Client: The target is a putative transcriptional regulator from Methanoregula: MREEEIFGRMLQEERKAKNISQEKLAKLAGLDRTFISLIENGKRSPTFSTILKICSSLDIAPSELFSIYEKKDPDYRIRKGGKQ

The starting nanobody, numbered sequentially, is: QVQLVESGGGLVQAGASLRLSCAASGSTSGFGRAIVGWYRQAPGKQRELVAAILGIRDITNYADSVKGRFTISRDRAKNMVYLQMNSLKPEDTAVYYCNFFLVLRRGYEESWGQGTQVTVSS

Here is the predicted structure of the unmutated complex.
Amino acid sequence: MREEEIFGRMLQEERKAKNISQEKLAKLAGLDRTFISLIENGKRSPTFSTILKICSSLDIAPSELFSIYEKKDPDYRIRKGGKQ
Amino acid sequence: QVQLVESGGGLVQAGASLRLSCAASGSTSGFGRAIVGWYRQAPGKQRELVAAILGIRDITNYADSVKGRFTISRDRAKNMVYLQMNSLKPEDTAVYYCNFFLVLRRGYEESWGQGTQVTVSS
């Protein structure tokens, strides 16, 4: 469940950076606040549909969210050869 | 700051339909990517989300109590948000508020309308 822990912390950081509470995010995304808390604490894996709703609620492209995730998870870091 | 004005409320019998409108004005450059929606507050109850349109892709969310009966829509060209309310029930009686929520790089802007009364008699 390391992946869920990294994802949950990243999501919490992105939400907090926008000053949006767990309760507000849950209302915007049509989710339960407890479910948001479980995701952020790494205790629940969100579905693809849930990720899209969260992205829309935080005004972040899904591609950008996963780009941030890849930078935080060493197993997913892509080695850059010869690129700037 | 965005200013919101609701219209279209009224008194109707159960089973009837109403269409609420919300006009956004002022600093509306972010309207197309904003989260826009309708909340309602019945006497003695907390304000609750009815329906929302999320961001550029127009993902919609509805309260369970209104699914299949209400439809939210947005006109980006006119900066309008609509709520089509069909098969109205007495428990839909409330003041309905339009909400605008624009996520910024560090924080958000949120605006509320003054509300429009919807009363559904049995």

Consultant: All structures and binding effects here are computed, and none has been measured.

Client: In what direction, if any, does N61Q+F101L+V103I move binding?

Consultant: Upward, by prediction, so this mutant becomes the template. In CDR2, Gln61 loses Asn61's hydrogen bonds to the target backbone at Leu28 and Ala29. In CDR3, Leu101 keeps target Lys24 and Leu28, and Ile103 keeps target Lys18, Leu58 and Asp59, but both leave Ile20. Binder Gly107 gains a backbone hydrogen bond to target Ala17, while binder Ile59 leaves target Leu52. No substitution earns the credit alone here.

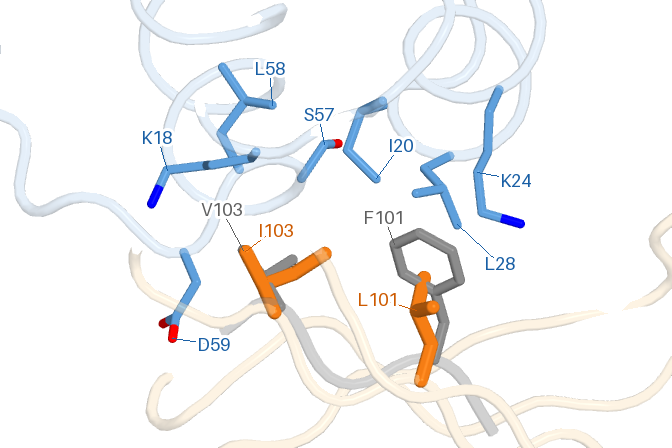
V103I and F101L (old side chains gray, new orange) beside target Lys18, Ile20, Leu28 and Leu58 (blue). These views use one predicted model apiece and draw its polar contacts as dashes; the text follows the consensus of the predictions, so the two can differ.

Client: I need a binder at least as good as the template. Does L104I+Y108M clear that bar?

Consultant: No, it is predicted to fall short. CDR3 residue 104 only grazes target Lys18 either way. Binder Tyr108 lies against target Asn19, Ile20 and Lys24, whereas methionine keeps just Asn19. That lost packing may matter, though the substitutions are not separated.

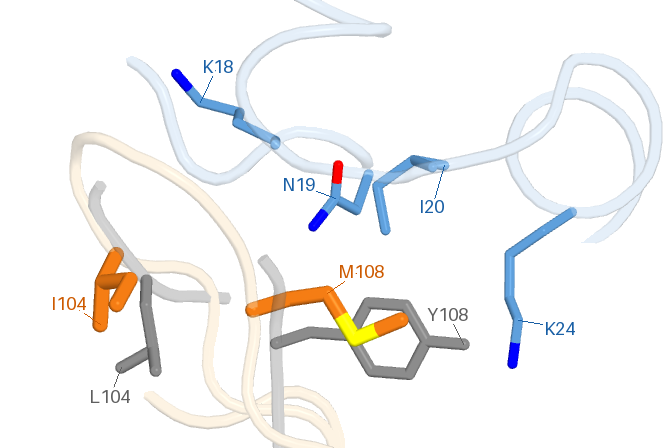
Y108M and L104I with target Lys18, Asn19, Ile20 and Lys24.

Client: Is L101R favourable for binding?

Consultant: No, it is modelled as strongly unfavourable. Binder Leu101 rests on target Lys24 and Leu28, and the mutant has no reliable placement. Arginine probably suits neither neighbour, bringing positive charge to a lysine and a nonpolar leucine.

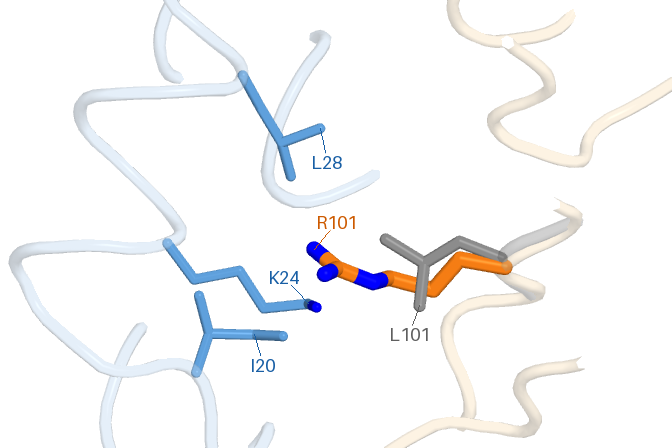
L101R laid onto the template's pose, with target Ile20, Lys24 and Leu28.

Client: Does Y108R weaken or strengthen the grip?

Consultant: It greatly weakens the predicted grip. The binder's tyrosine covers target Asn19, Ile20 and Lys24, while arginine yields no trustworthy complex. A long, positive side chain may be unwelcome near that lysine.

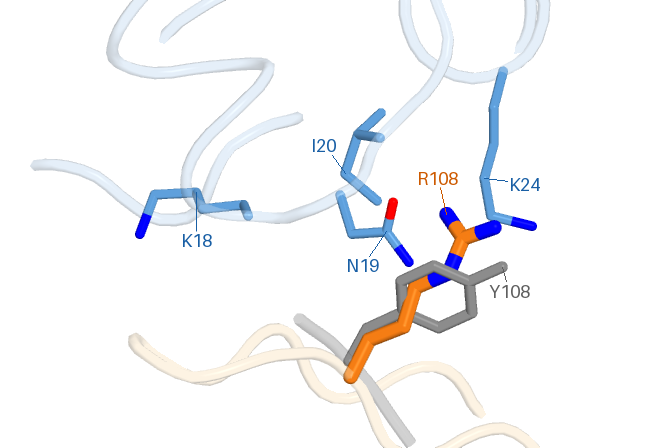
Y108R laid onto the template's pose, with target Asn19, Ile20 and Lys24.

Client: Which way does G107P move binding?

Consultant: Sharply downward, in the prediction. CDR3 Gly107 hydrogen-bonds backbone to backbone with target Ala17 and Lys18, and the mutant's position is uncertain. Proline lacks an amide hydrogen and restricts the backbone, so it plausibly disrupts a loop shape that glycine allows.

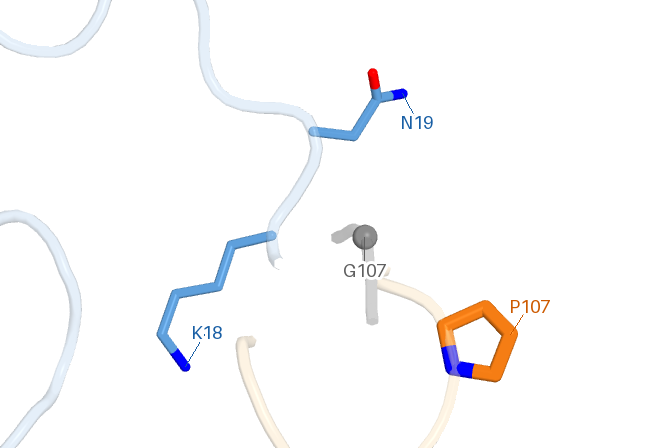
G107P laid onto the template's pose, with target Lys18 and Asn19.

Client: Does Y108E at least match the template?

Consultant: No, it is expected to fall far short. No dependable arrangement replaces the tyrosine's packing on target Asn19, Ile20 and Lys24. Since both charges fare badly, repulsion alone is insufficient; the cost of burying a long, charged side chain could explain both.

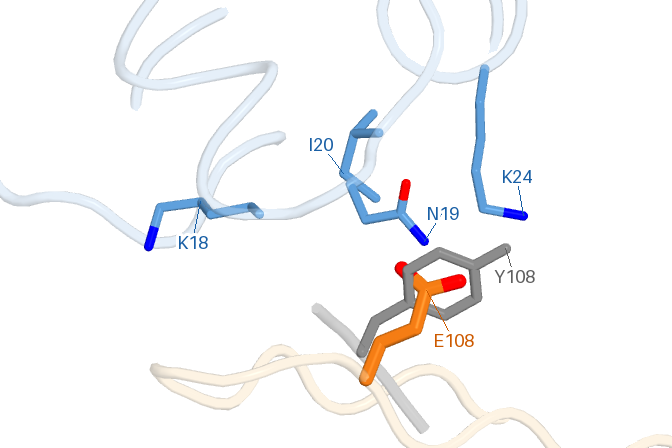
Y108E laid onto the template's pose, with target Asn19, Ile20 and Lys24.

Client: Is R33M a favourable substitution?

Consultant: No, the prediction is very unfavourable. CDR1 Arg33 forms a salt bridge with target Asp59. Methionine offers length without charge, and the mutant cannot be placed with confidence, suggesting that this pairing anchors the binder.

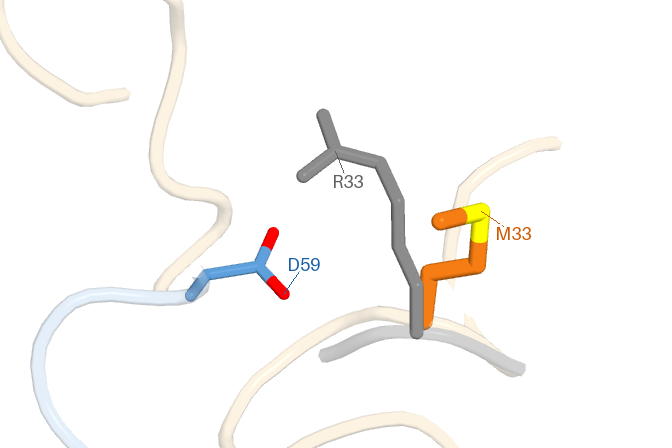
R33M with target Asp59.

Client: Does I35L+L104F loosen or tighten the hold?

Consultant: It tightens the modelled hold, and this mutant becomes the template. CDR1 residue 35 keeps target Ser57 and trades Leu28 for Asp59, while binder Ile59 settles against target Ser56. Binder Phe104 only brushes target Lys18, as leucine does. The contacts hint that the different branching of Leu35 helps, but neither substitution is isolated.

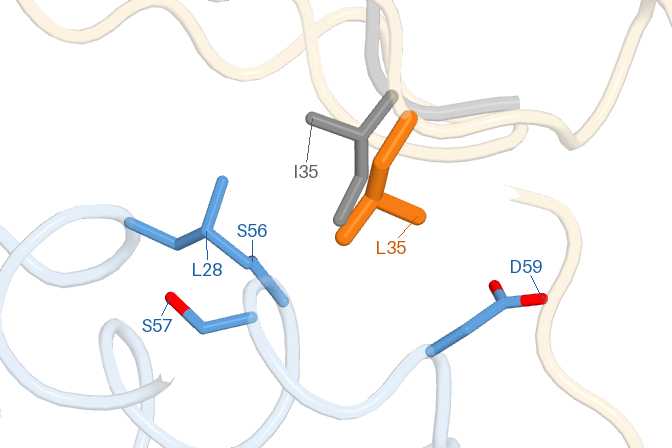
I35L with target Leu28, Ser56, Ser57 and Asp59.

Client: In what direction does L101S shift binding?

Consultant: Far downward, as computed. Binder Leu101 now only skims target Lys24 and Leu28, yet serine leaves no convincing complex. Such light contacts don't explain so large a loss; leucine may shield this patch or support CDR3.

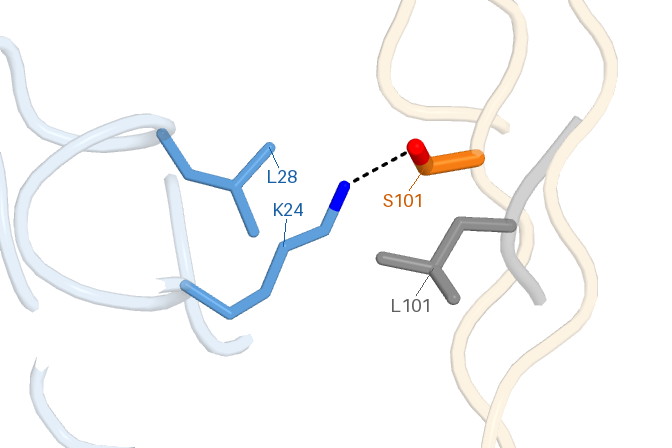
L101S with target Lys24 and Leu28.

Client: Is F104Y+R105Y at least as good as the template?

Consultant: No, it is predicted to be much worse. In CDR3, Phe104 grazes target Lys18, and Arg105 grazes target Ala17 and Lys18. The mutant adds a hydroxyl, removes a charge and has no reliable placement. These marginal contacts leave the cause unclear.

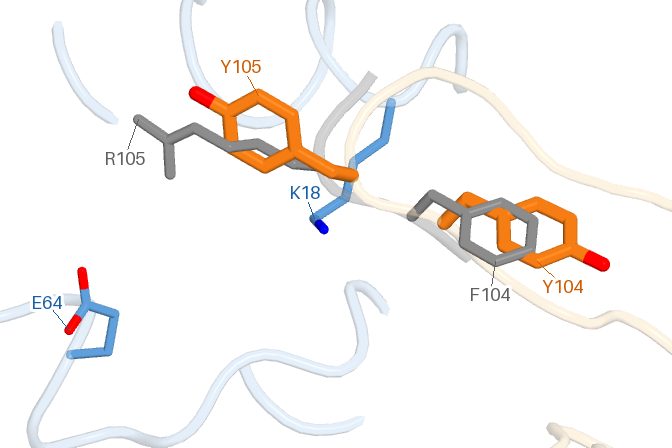
R105Y and F104Y with target Lys18 and Glu64.

Client: Does G107L favour binding?

Consultant: No, it is modelled as highly unfavourable. Binder Gly107 holds a backbone hydrogen bond with target Ala17, and the leucine mutant has no settled fit. Together with proline, this suggests that the loop needs glycine's smallness or flexibility.

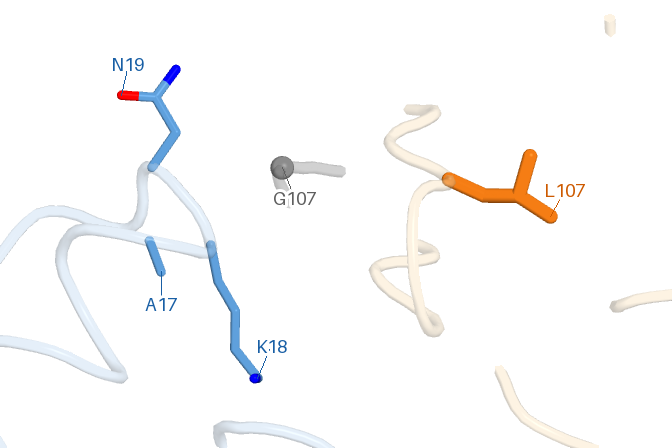
G107L laid onto the template's pose, with target Ala17, Lys18 and Asn19.

Client: Does I103V weaken or strengthen the grip?

Consultant: It weakens the expected grip severely. Binder Ile103 now nestles among target Lys18, Ile20, Leu58 and Asp59, while the valine mutant's position is unresolved. Valine is one carbon smaller and probably fills this site less well. The starting design does dock with valine, so the need seems to depend on the surrounding residues.

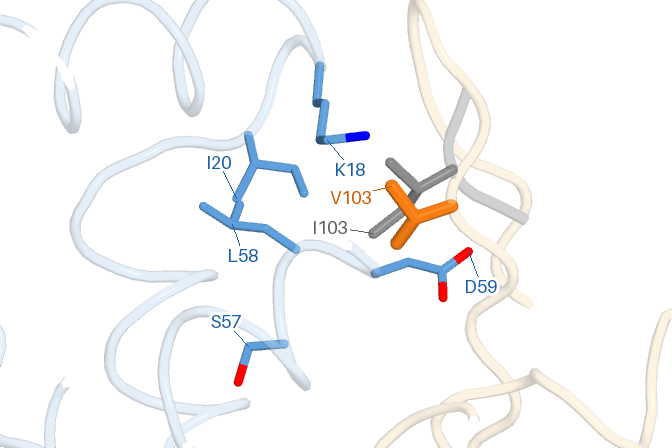
I103V with target Lys18, Ile20, Leu58 and Asp59.

Client: Where does L54F+I103T+Y108L take binding?

Consultant: Steeply downward, by prediction, with no credible complex. In the template, CDR2 Leu54 meets target Leu28 and Ser56, and binder Tyr108 meets target Asn19 and Ile20. A small, polar threonine replacing binder Ile103 beside target Leu58 is a suspect, given the valine result, but the blame cannot be divided.

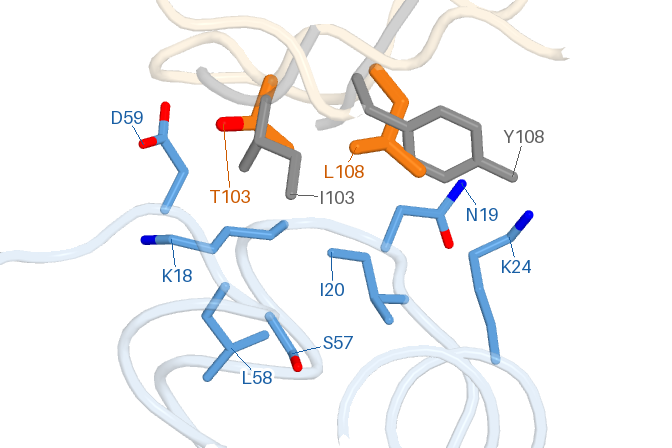
I103T and Y108L laid onto the template's pose, with target Asn19, Ile20 and Leu58.

Client: Does L54M+I103L+G107R meet the template's standard?

Consultant: No, it is computed to fall far below it, and its contacts are uncertain. It alters binder residues lying against target Leu28 and Ser56, filling the site by Leu58, and bonding to Ala17. Losing the glycine might suffice, judging by its other replacements, so methionine and leucine cannot be judged individually.

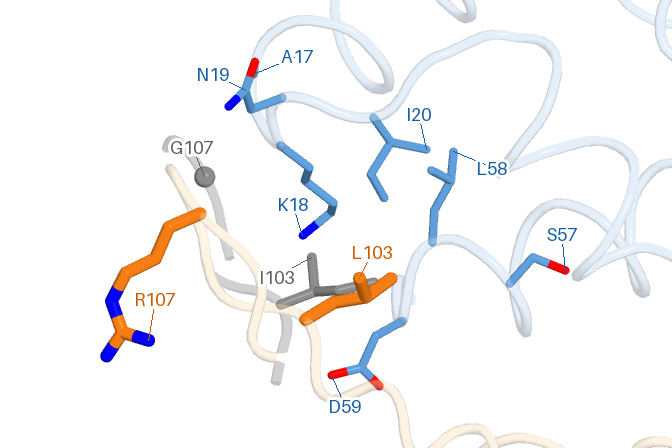
I103L and G107R with target Ala17, Lys18, Ile20 and Leu58.

Client: Is L54R+R57K a favourable change?

Consultant: No, it is predicted to be strongly unfavourable, with no dependable placement. In CDR2, Leu54 sits on target Leu28 and Ser56, while Arg57 scarcely reaches target Pro62. Putting charge into a packed position looks more disruptive than exchanging peripheral positive residues, though that is an inference.

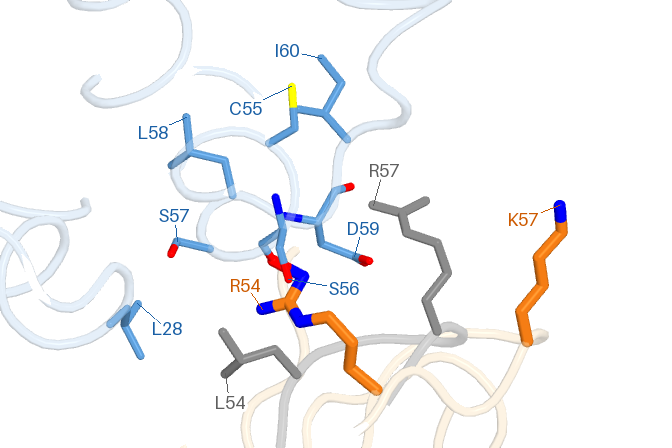
L54R and R57K with target Leu28, Ser56 and Asp59.

Client: Does Y108S loosen or tighten the hold?

Consultant: It greatly tightens the predicted hold, and is carried forward. The binder trades tyrosine's packing on target Asn19 and Ile20 for a serine hydrogen bond to the target's Lys18 backbone. Binder Tyr39 and Asn99 gain hydrogen bonds to target Lys24, and binder Leu101 reaches target Ile20. A small, polar residue may let the binder seat more closely than the longer methionine, arginine or glutamate can.

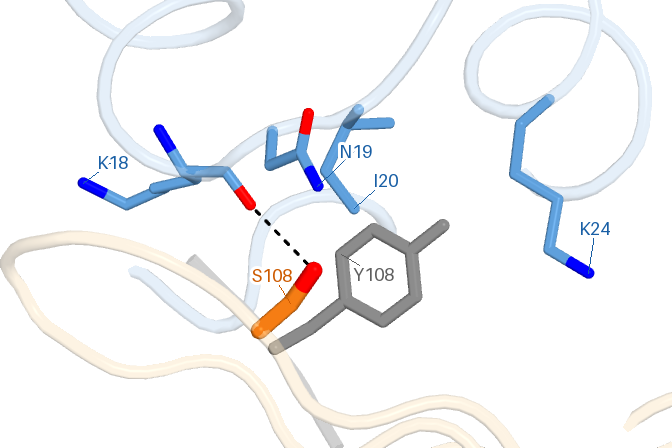
Y108S with target Lys18, Asn19, Ile20 and Lys24.

Client: Which design is best overall?

Consultant: The one carrying I35L+N61Q+F101L+V103I+L104F+Y108S, predicted to be far better than the start, with a confidently modelled interface: QVQLVESGGGLVQAGASLRLSCAASGSTSGFGRALVGWYRQAPGKQRELVAAILGIRDITQYADSVKGRFTISRDRAKNMVYLQMNSLKPEDTAVYYCNFLLIFRRGSEESWGQGTQVTVSS

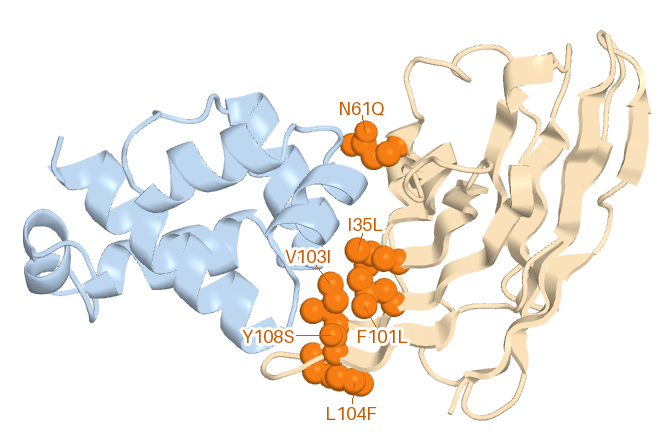
The final complex, with the target pale blue, the binder pale orange and side chains that differ from the start as orange spheres.

Client: What does this target want from a binder?

Consultant: The predictions favour nonpolar packing flanked by polar anchors. Binder Ile103 fills the site around target Ile20 and Leu58, with binder Leu101 alongside, while binder Leu35, Leu54 and Ile59 cover the stretch around target Ser56 and Ser57. Binder Arg33 pairs with target Asp59. Target Lys24 takes a salt bridge from binder Glu110 and hydrogen bonds from binder Tyr39 and Asn99, although no mutant probes those partners. The target backbone at Ala17 and Lys18 is best met by binder Gly107 and Ser108.

They disfavour removing the binder's charge at 33, replacing Gly107, shrinking Ile103, putting arginine or serine at 101, and placing long, charged side chains at 108.